# Reshaping a minibinder against a naphthalene dioxygenase ferredoxin

The starting design was a 94-residue helical minibinder modelled against the ferredoxin subunit of a naphthalene 1,2-dioxygenase system from Pirellulaceae. All structures and binding effects described here were computed, and none is an experimental finding.

Target sequence: MPNWIDVAAEADCQLGQALEVVAAKRMVAVYHTEEGYFATDGMCAHQGGPVGQGELCGNIVTCPWHGWQYDVTSGKHLLSSIHLDCYPVKVEDGRIWVDIPSDDEG

Starting design: SFFQAAPQEPVTPSEFEALADKFRSILLENIVDYGLEGRADELFAIQDRLIRDPNADPDAAAREIARLVSDPKDRDIVISTILRAHEFFKILQQ

Here is the predicted structure of the unmutated complex.
């Protein structure tokens, strides 16, 4: 069952930007690319680095700590089989909503 | 400030402790990777204080960490690890 959470103003995540949010008791990263809005777990698989502070180029975010790169549309790490959890995103009335299951174990 | 915060349901004591354990594990990864085992007790104590006290002074904590971690890159990451935990738990306690 979806759990849509209002996480940010649309204006706060411009095209090419990533945004860090705390929602559903976890860190989540939101990204605005030419393909739309995406959301993943905000903690890099490598030592919990802040992927939402990363540089976004197209659909690829680069974590600022150790340079791990992820495709934000799928959560896939570019050089391994590691994936970040992904969450559905919708934009309604100037607000960004993310669907985060309440029973997801982080 | 690192985060924008969505409205949260209240965190239970058991959820709080489970999340705190997760952040302790992340700090342990820093400690092992950066060879900081001789500082571990002090670093864990700083993080625990910042996790549990929303009024703790983050600038003072950053200075404490800077005295314990000499490599500038490692220091910046450990400071960020602990200060991000502080803000995250401060948000959960709002």
């Amino acid at each position: 069952m979806p759990n849509w959470i209002d996480v940010a103003a649309e204006a706060d995540c411009q095209l090419g930007q990533a945004l860090e949010v705390v929602a559903a008791k976890r860190m989540v990263a939101v990204y605005h690319t030419e393909e739309g809005y995406f959301a993943t777990d905000g903690m890099c698989a490598h030592q919990g680095g802040p992927v939402g502070q990363g540089e976004l180029c197209g659909n690829i975010v680069t974590c600022p700590w150790h340079g791990w790169q992820y495709d934000v549309t799928s959560g896939k790490h570019l050089l391994s089989s590691i994936h970040l959890d992904c969450y559905p995103v919708k934009v309604e009335d100037g607000r960004i909503w993310v669907d985060i299951p309440s029973d997801d174990e982080g | 400030s690192f985060f924008q915060a969505a409205p949260q349901e209240p965190v239970t004591p058991s959820e709080f402790e489970a999340l705190a354990d997760k952040f302790r594990s992340i700090l342990l990864e820093n400690i092992v990777d950066y060879g900081l085992e001789g500082r571990a007790d002090e670093l864990f104590a700083i993080q625990d204080r910042l996790i549990r006290d929303p009024n703790a002074d983050p600038d003072a904590a950053a200075r404490e960490i800077a005295r314990l971690v000499s490599d500038p890159k490692d220091r910046d990451i450990v400071i960020s690890t602990i200060l991000r935990a502080h803000e995250f738990f401060k948000i959960l306690q709002q």

The binder's N-terminal loop ran along a target strand, hydrogen bonding to the backbone of E20 and V22. Helix 1 reached from target K25 across M27 and M43 to Q47. Helix 4 lay against target W65, P50 and V22, and formed a salt bridge with E20. Each variant was compared with the working design, the best one found up to that point.

## The N-terminal loop and helix 4

The first variant changed E to D at position 9, and predicted binding stayed about the same. Both acidic side chains only grazed target K25, so shortening this loop residue altered little. The starting design remained the working design.

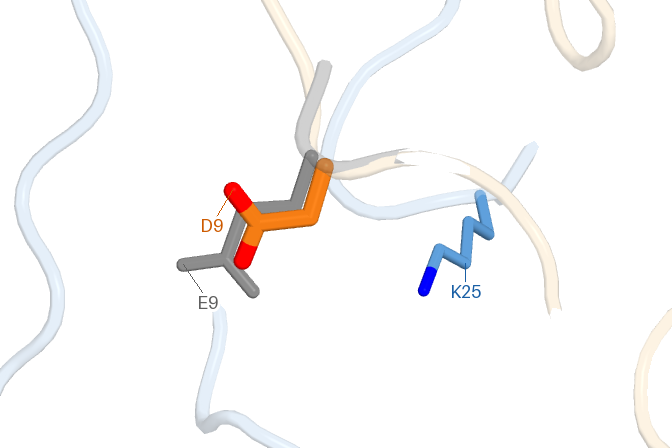
E to D at binder position 9 near target K25, with the old side chain gray, the new one orange and target residues blue. Here and below, any dashes link polar atoms that lie close in one sampled model; the text follows the consensus of the predictions, so the two can differ.

Changing R to I at position 84 gave a far poorer predicted binder. In helix 4, the arginine had paired with target E20 and rested on P50. Isoleucine packed against target M27, P50 and W65, but that hydrophobic contact apparently could not replace the charge pair. Binder Q4 also lost its hydrogen bond to target D12.

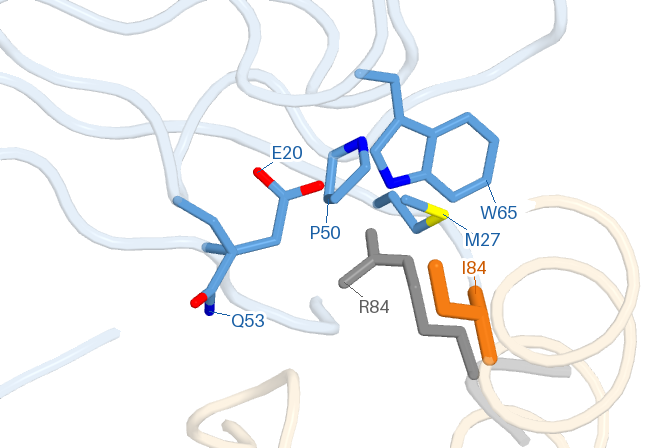
R to I at position 84, with target E20, M27, P50 and W65.

The next variant combined F to Q at position 3 with R to I at position 84, and was predicted to bind far worse. Binder F3 had covered target E20, V22 and M27. The loop appeared to slip by one residue, with F2 taking over that patch and Q3 making the backbone bonds to the strand. The salt bridge was again missing, so the effect of position 3 alone is unclear.

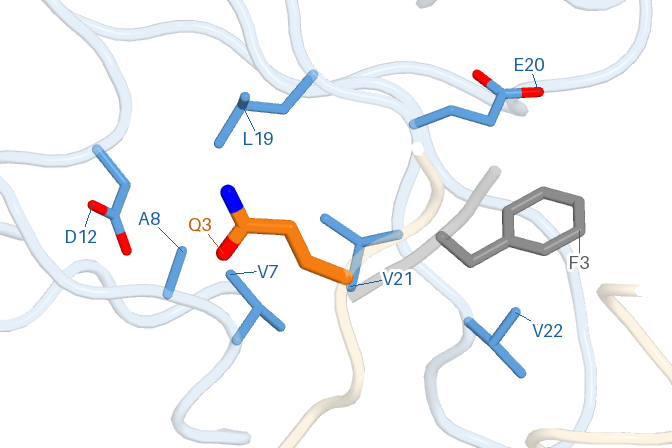
F to Q at position 3, with target L19, E20, V21 and V22.

With S to G at position 80 and I to M at position 91, the design was predicted to bind far more weakly. Glycine gave up most of the serine's contact with target W65 and tends to destabilize helices. Methionine kept the isoleucine's packing on target V22, while binder F2 displaced F3 on the strand. Either change could have been responsible.

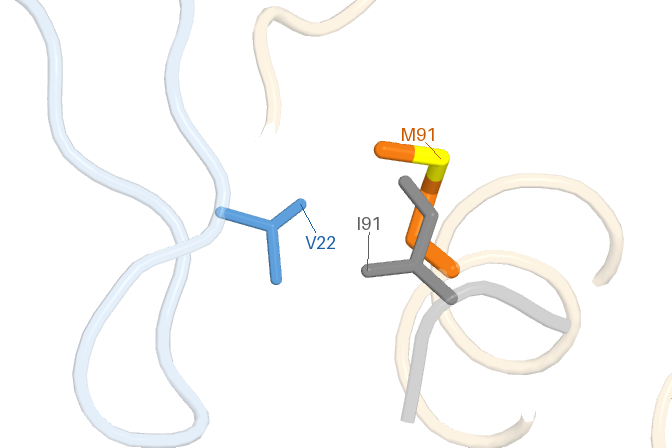
I to M at position 91, with target V22.

Q to W at position 8 also produced a much poorer predicted binder. The glutamine had hydrogen bonded to the backbone of target V22, A24 and K25 while packing on V22 and A23. With tryptophan, no reliable binding arrangement emerged. The large ring may have been unable to fit this turn or reproduce those bonds.

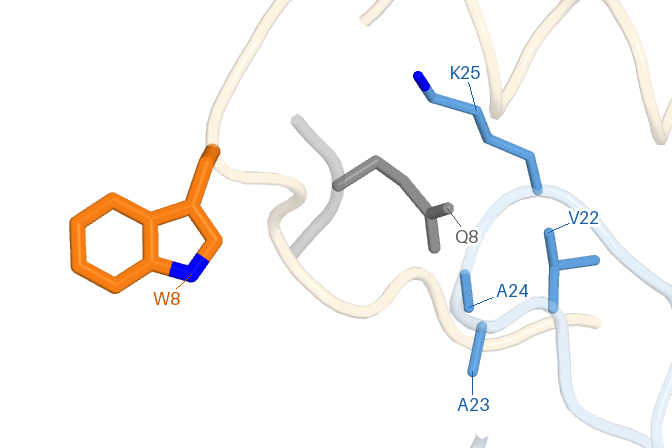
Q to W at position 8, laid onto the earlier design's pose, with target V22, A23, A24 and K25.

## Polar contacts around the site

A variant with E to R at position 15 and R to E at position 84 was predicted to bind far worse. Binder E15 had formed a salt bridge with target K25, and binder R84 with target E20. Reversing both would put like charges together, which may explain why the complex could not be modelled with confidence. Their separate costs are unknown.

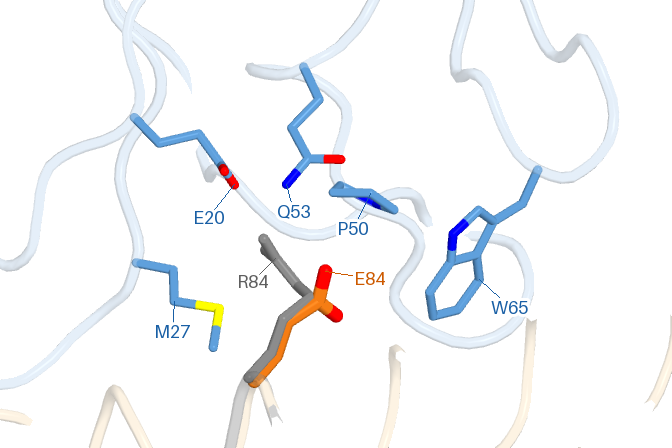
R to E at position 84, laid onto the earlier design's pose, with target E20, M27 and P50.

P to L at position 10, together with E to R at position 29, made a far poorer predicted binder. Leucine kept the proline's backbone bond to target K25. Arginine retained the glutamate's packing on target Q47 and added a bond to the backbone of H46. However, binder N30 and Y34 lost their hydrogen bonds to Q47, and binder Q8 lost one to K25, perhaps outweighing the gain.

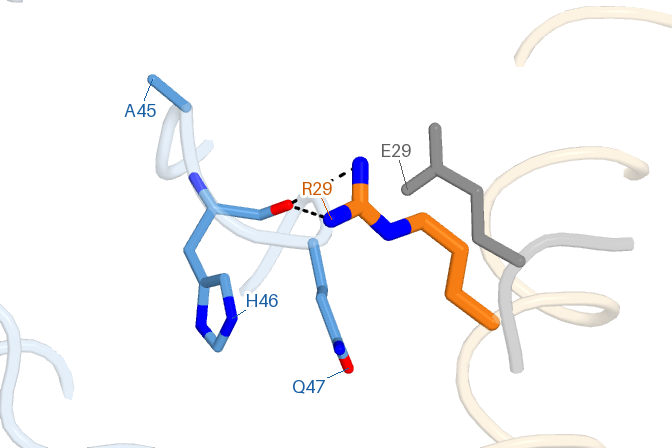
E to R at position 29, with target A45, H46 and Q47.

Changing Q to S at position 4 and S to D at position 80 gave a design predicted to bind much more weakly. The short serine preserved the backbone pairing but lost the glutamine's bond to target D12 and its packing on L19. Aspartate added a hydrogen bond to target W65, while binder N30 and Y34 again released target Q47. Neither change was tested alone.

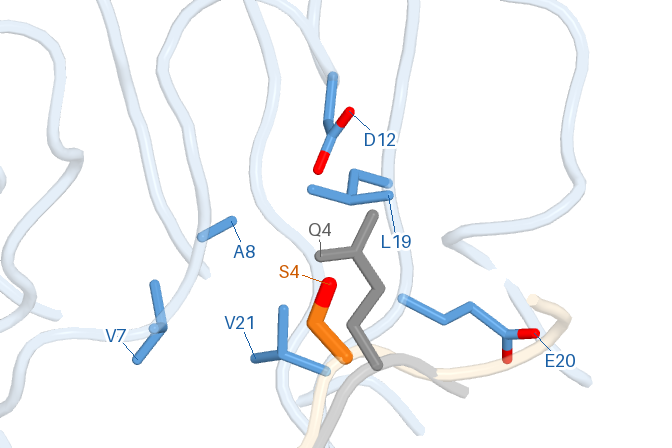
Q to S at position 4, with target D12, L19, E20 and V21.

## The target loops around W65 and Q47

The variant with V to I at position 11 and T to N at position 81 was a better predicted binder. Isoleucine touched target K25 less than valine had, whereas asparagine packed against target W65, which threonine had only brushed. Binder I77 also reached target H66, although I26 left target M43 and Y34 lost its bond to target Q47. Fuller coverage of the aromatic loop is a plausible reason, but the two changes were not separated. Both entered the working design.

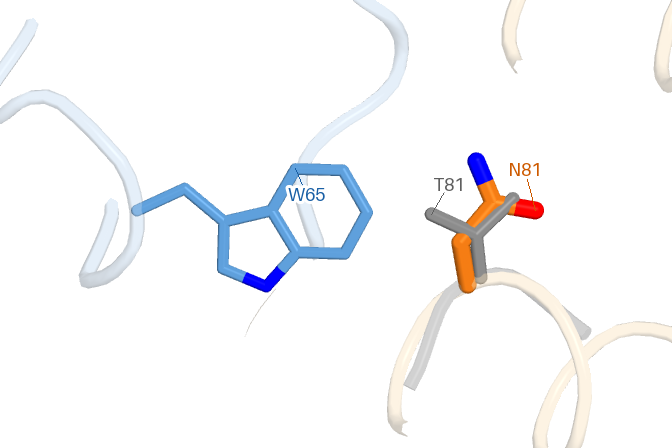
T to N at position 81, with target W65.

On that background, I to L at position 26 was predicted to bind more tightly. The isoleucine in helix 1 had been resting on target Q47, and leucine reached G48 as well. Branching farther from the backbone may have let it settle against the surface left open by that glycine. The change was kept.

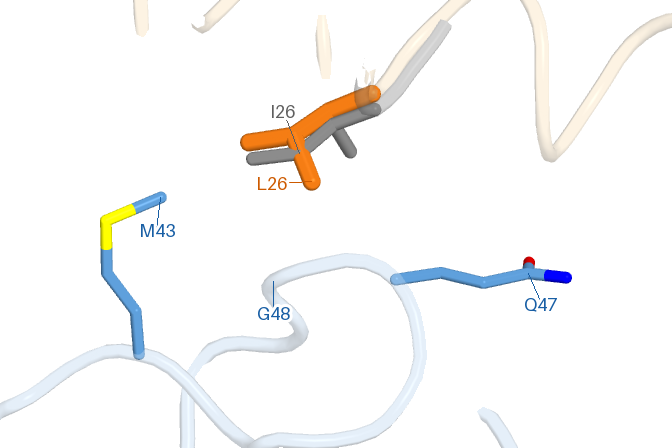
I to L at position 26, with target M43, Q47 and G48.

## The turn at K25 and the strand at E20

Q to A at position 8 was predicted to bind worse. Alanine made no lasting contact with the target, giving up both the glutamine's packing and its hydrogen bonds to the turn.

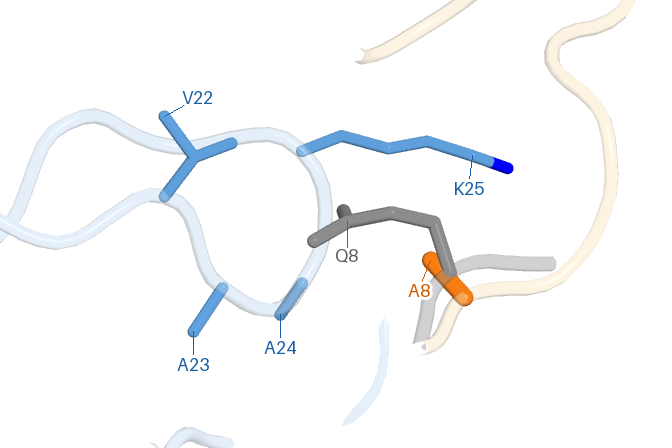
Q to A at position 8, with target V22, A23, A24 and K25.

Q to L at position 8 likewise gave a poorer predicted binder. Leucine packed against target A23, A24 and K25, but its side chain could not hydrogen bond. Together with alanine and tryptophan, this suggested that the turn favored a slender amide able to bond to its exposed backbone.

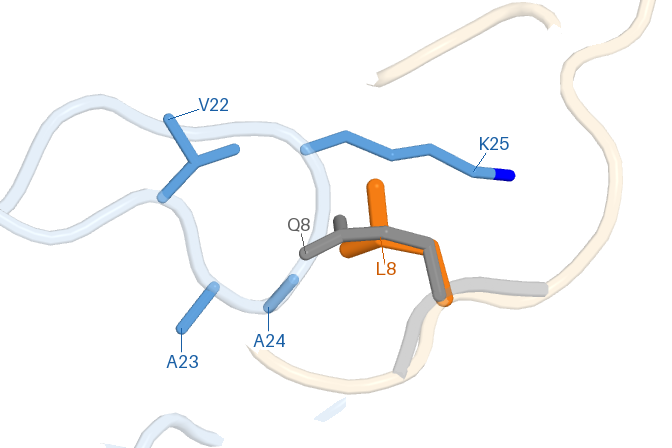
Q to L at position 8, with target V22, A23, A24 and K25.

With R to K at position 84, the design was predicted to bind far more weakly. Lysine kept the salt bridge to target E20 and the packing on P50, and even added M27, so the contacts do not explain the drop. Since isoleucine had also fared poorly, arginine's flat, multiply hydrogen-bonding guanidinium group may matter beyond its charge.

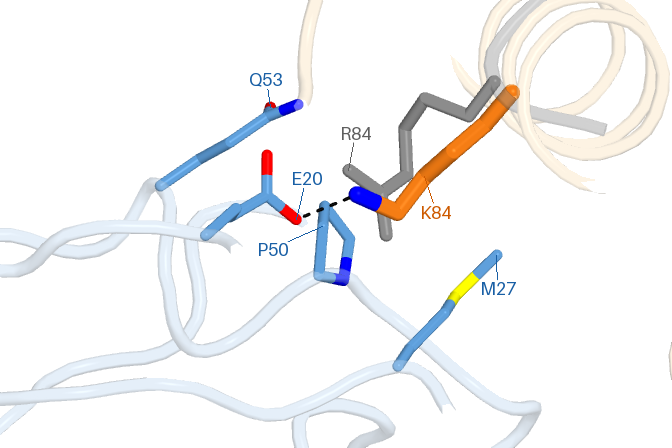
R to K at position 84, with target E20, M27, P50 and Q53.

## Helix 1 and the contacts with K25

N to Q at position 30 was predicted to bind better. The asparagine had hydrogen bonded to target Q47, whereas glutamine only packed against it, and binder E29 lost its contact there. These contacts offer no clear reason for the gain, though glutamine generally suits a helix better than asparagine. This variant became the working design.

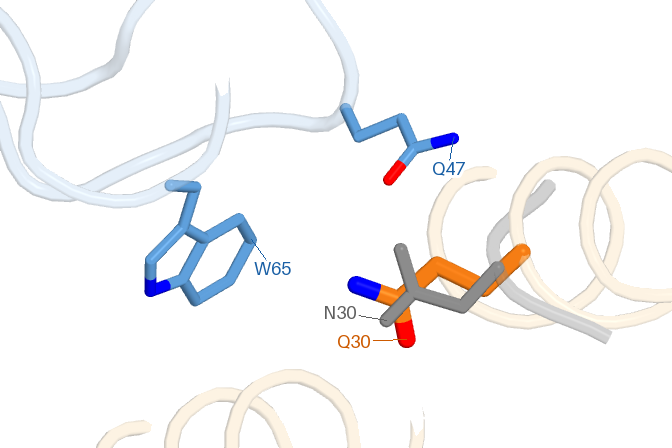
N to Q at position 30, with target Q47 and W65.

I to A at position 11 left predicted binding essentially unchanged. Alanine packed on target K25, which isoleucine had scarcely reached, but binder P10 lost its backbone bond to K25 and Q8 its packing on target V22. The position seemed tolerant of size, and isoleucine stayed.

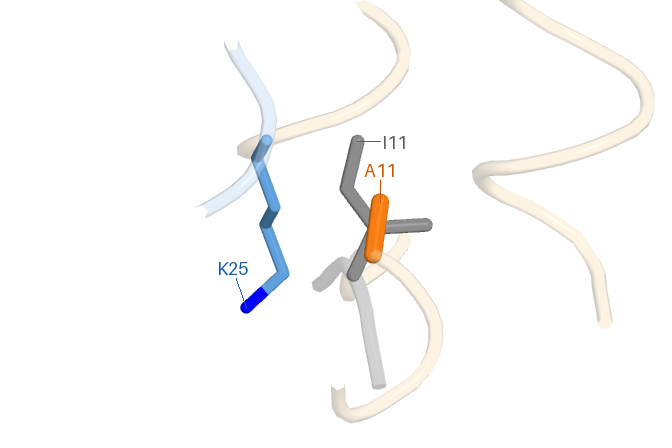
I to A at position 11, with target K25.

A to R at position 5, combined with F to L at position 88, yielded a far poorer predicted binder. Position 5 stayed peripheral, trading a glancing contact with target V22 for one with V7. In helix 4, the phenylalanine had spanned target V22, K25, R26 and M27, while leucine reached only V22 and M27. Losing the broad ring is the likelier cause, though it was not isolated.

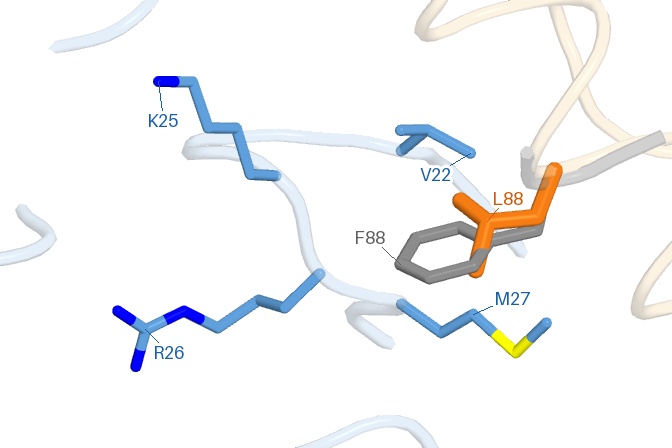
F to L at position 88, with target V22, K25, R26 and M27.

## The whole interface

The best design carried V to I at position 11, I to L at position 26, N to Q at position 30 and T to N at position 81. It was predicted to bind far better than the starting design, with a confidently modelled interface.

Final design: SFFQAAPQEPITPSEFEALADKFRSLLLEQIVDYGLEGRADELFAIQDRLIRDPNADPDAAAREIARLVSDPKDRDIVISNILRAHEFFKILQQ

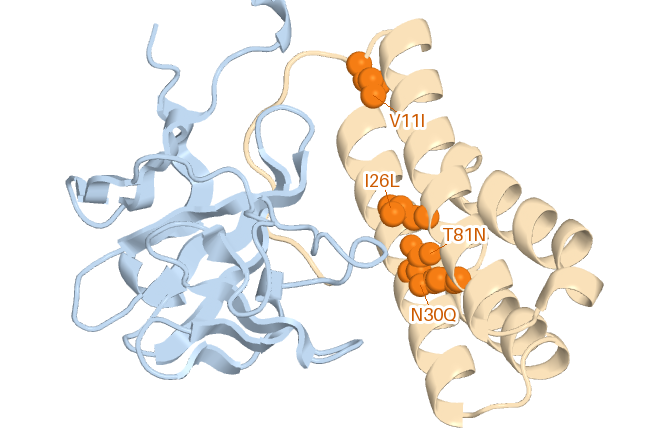
The final complex, with the target pale blue, the binder pale orange and the side chains that differ from the start as orange spheres.

The predictions favored a binder that paired with the target strand through the backbone of Q4 and A6, with glutamine at position 8 bonding to the adjoining turn and arginine at position 84 facing target E20. Binder F3 and F88 covered the patch around target V22 and M27, and binder E15 complemented target K25, although these were changed only in combination. Leucine at position 26 and glutamine at position 30 suited the target's Q47 loop, where binder D33 and Y34 supplied hydrogen bonds. Binder I77, S80 and N81 lined target W65.

Positions 9 and 11 tolerated the smaller side chains tried. The predictions argued against replacing Q8 with a nonpolar or bulky residue, reversing the two charge pairs together, or exchanging R84 even for lysine.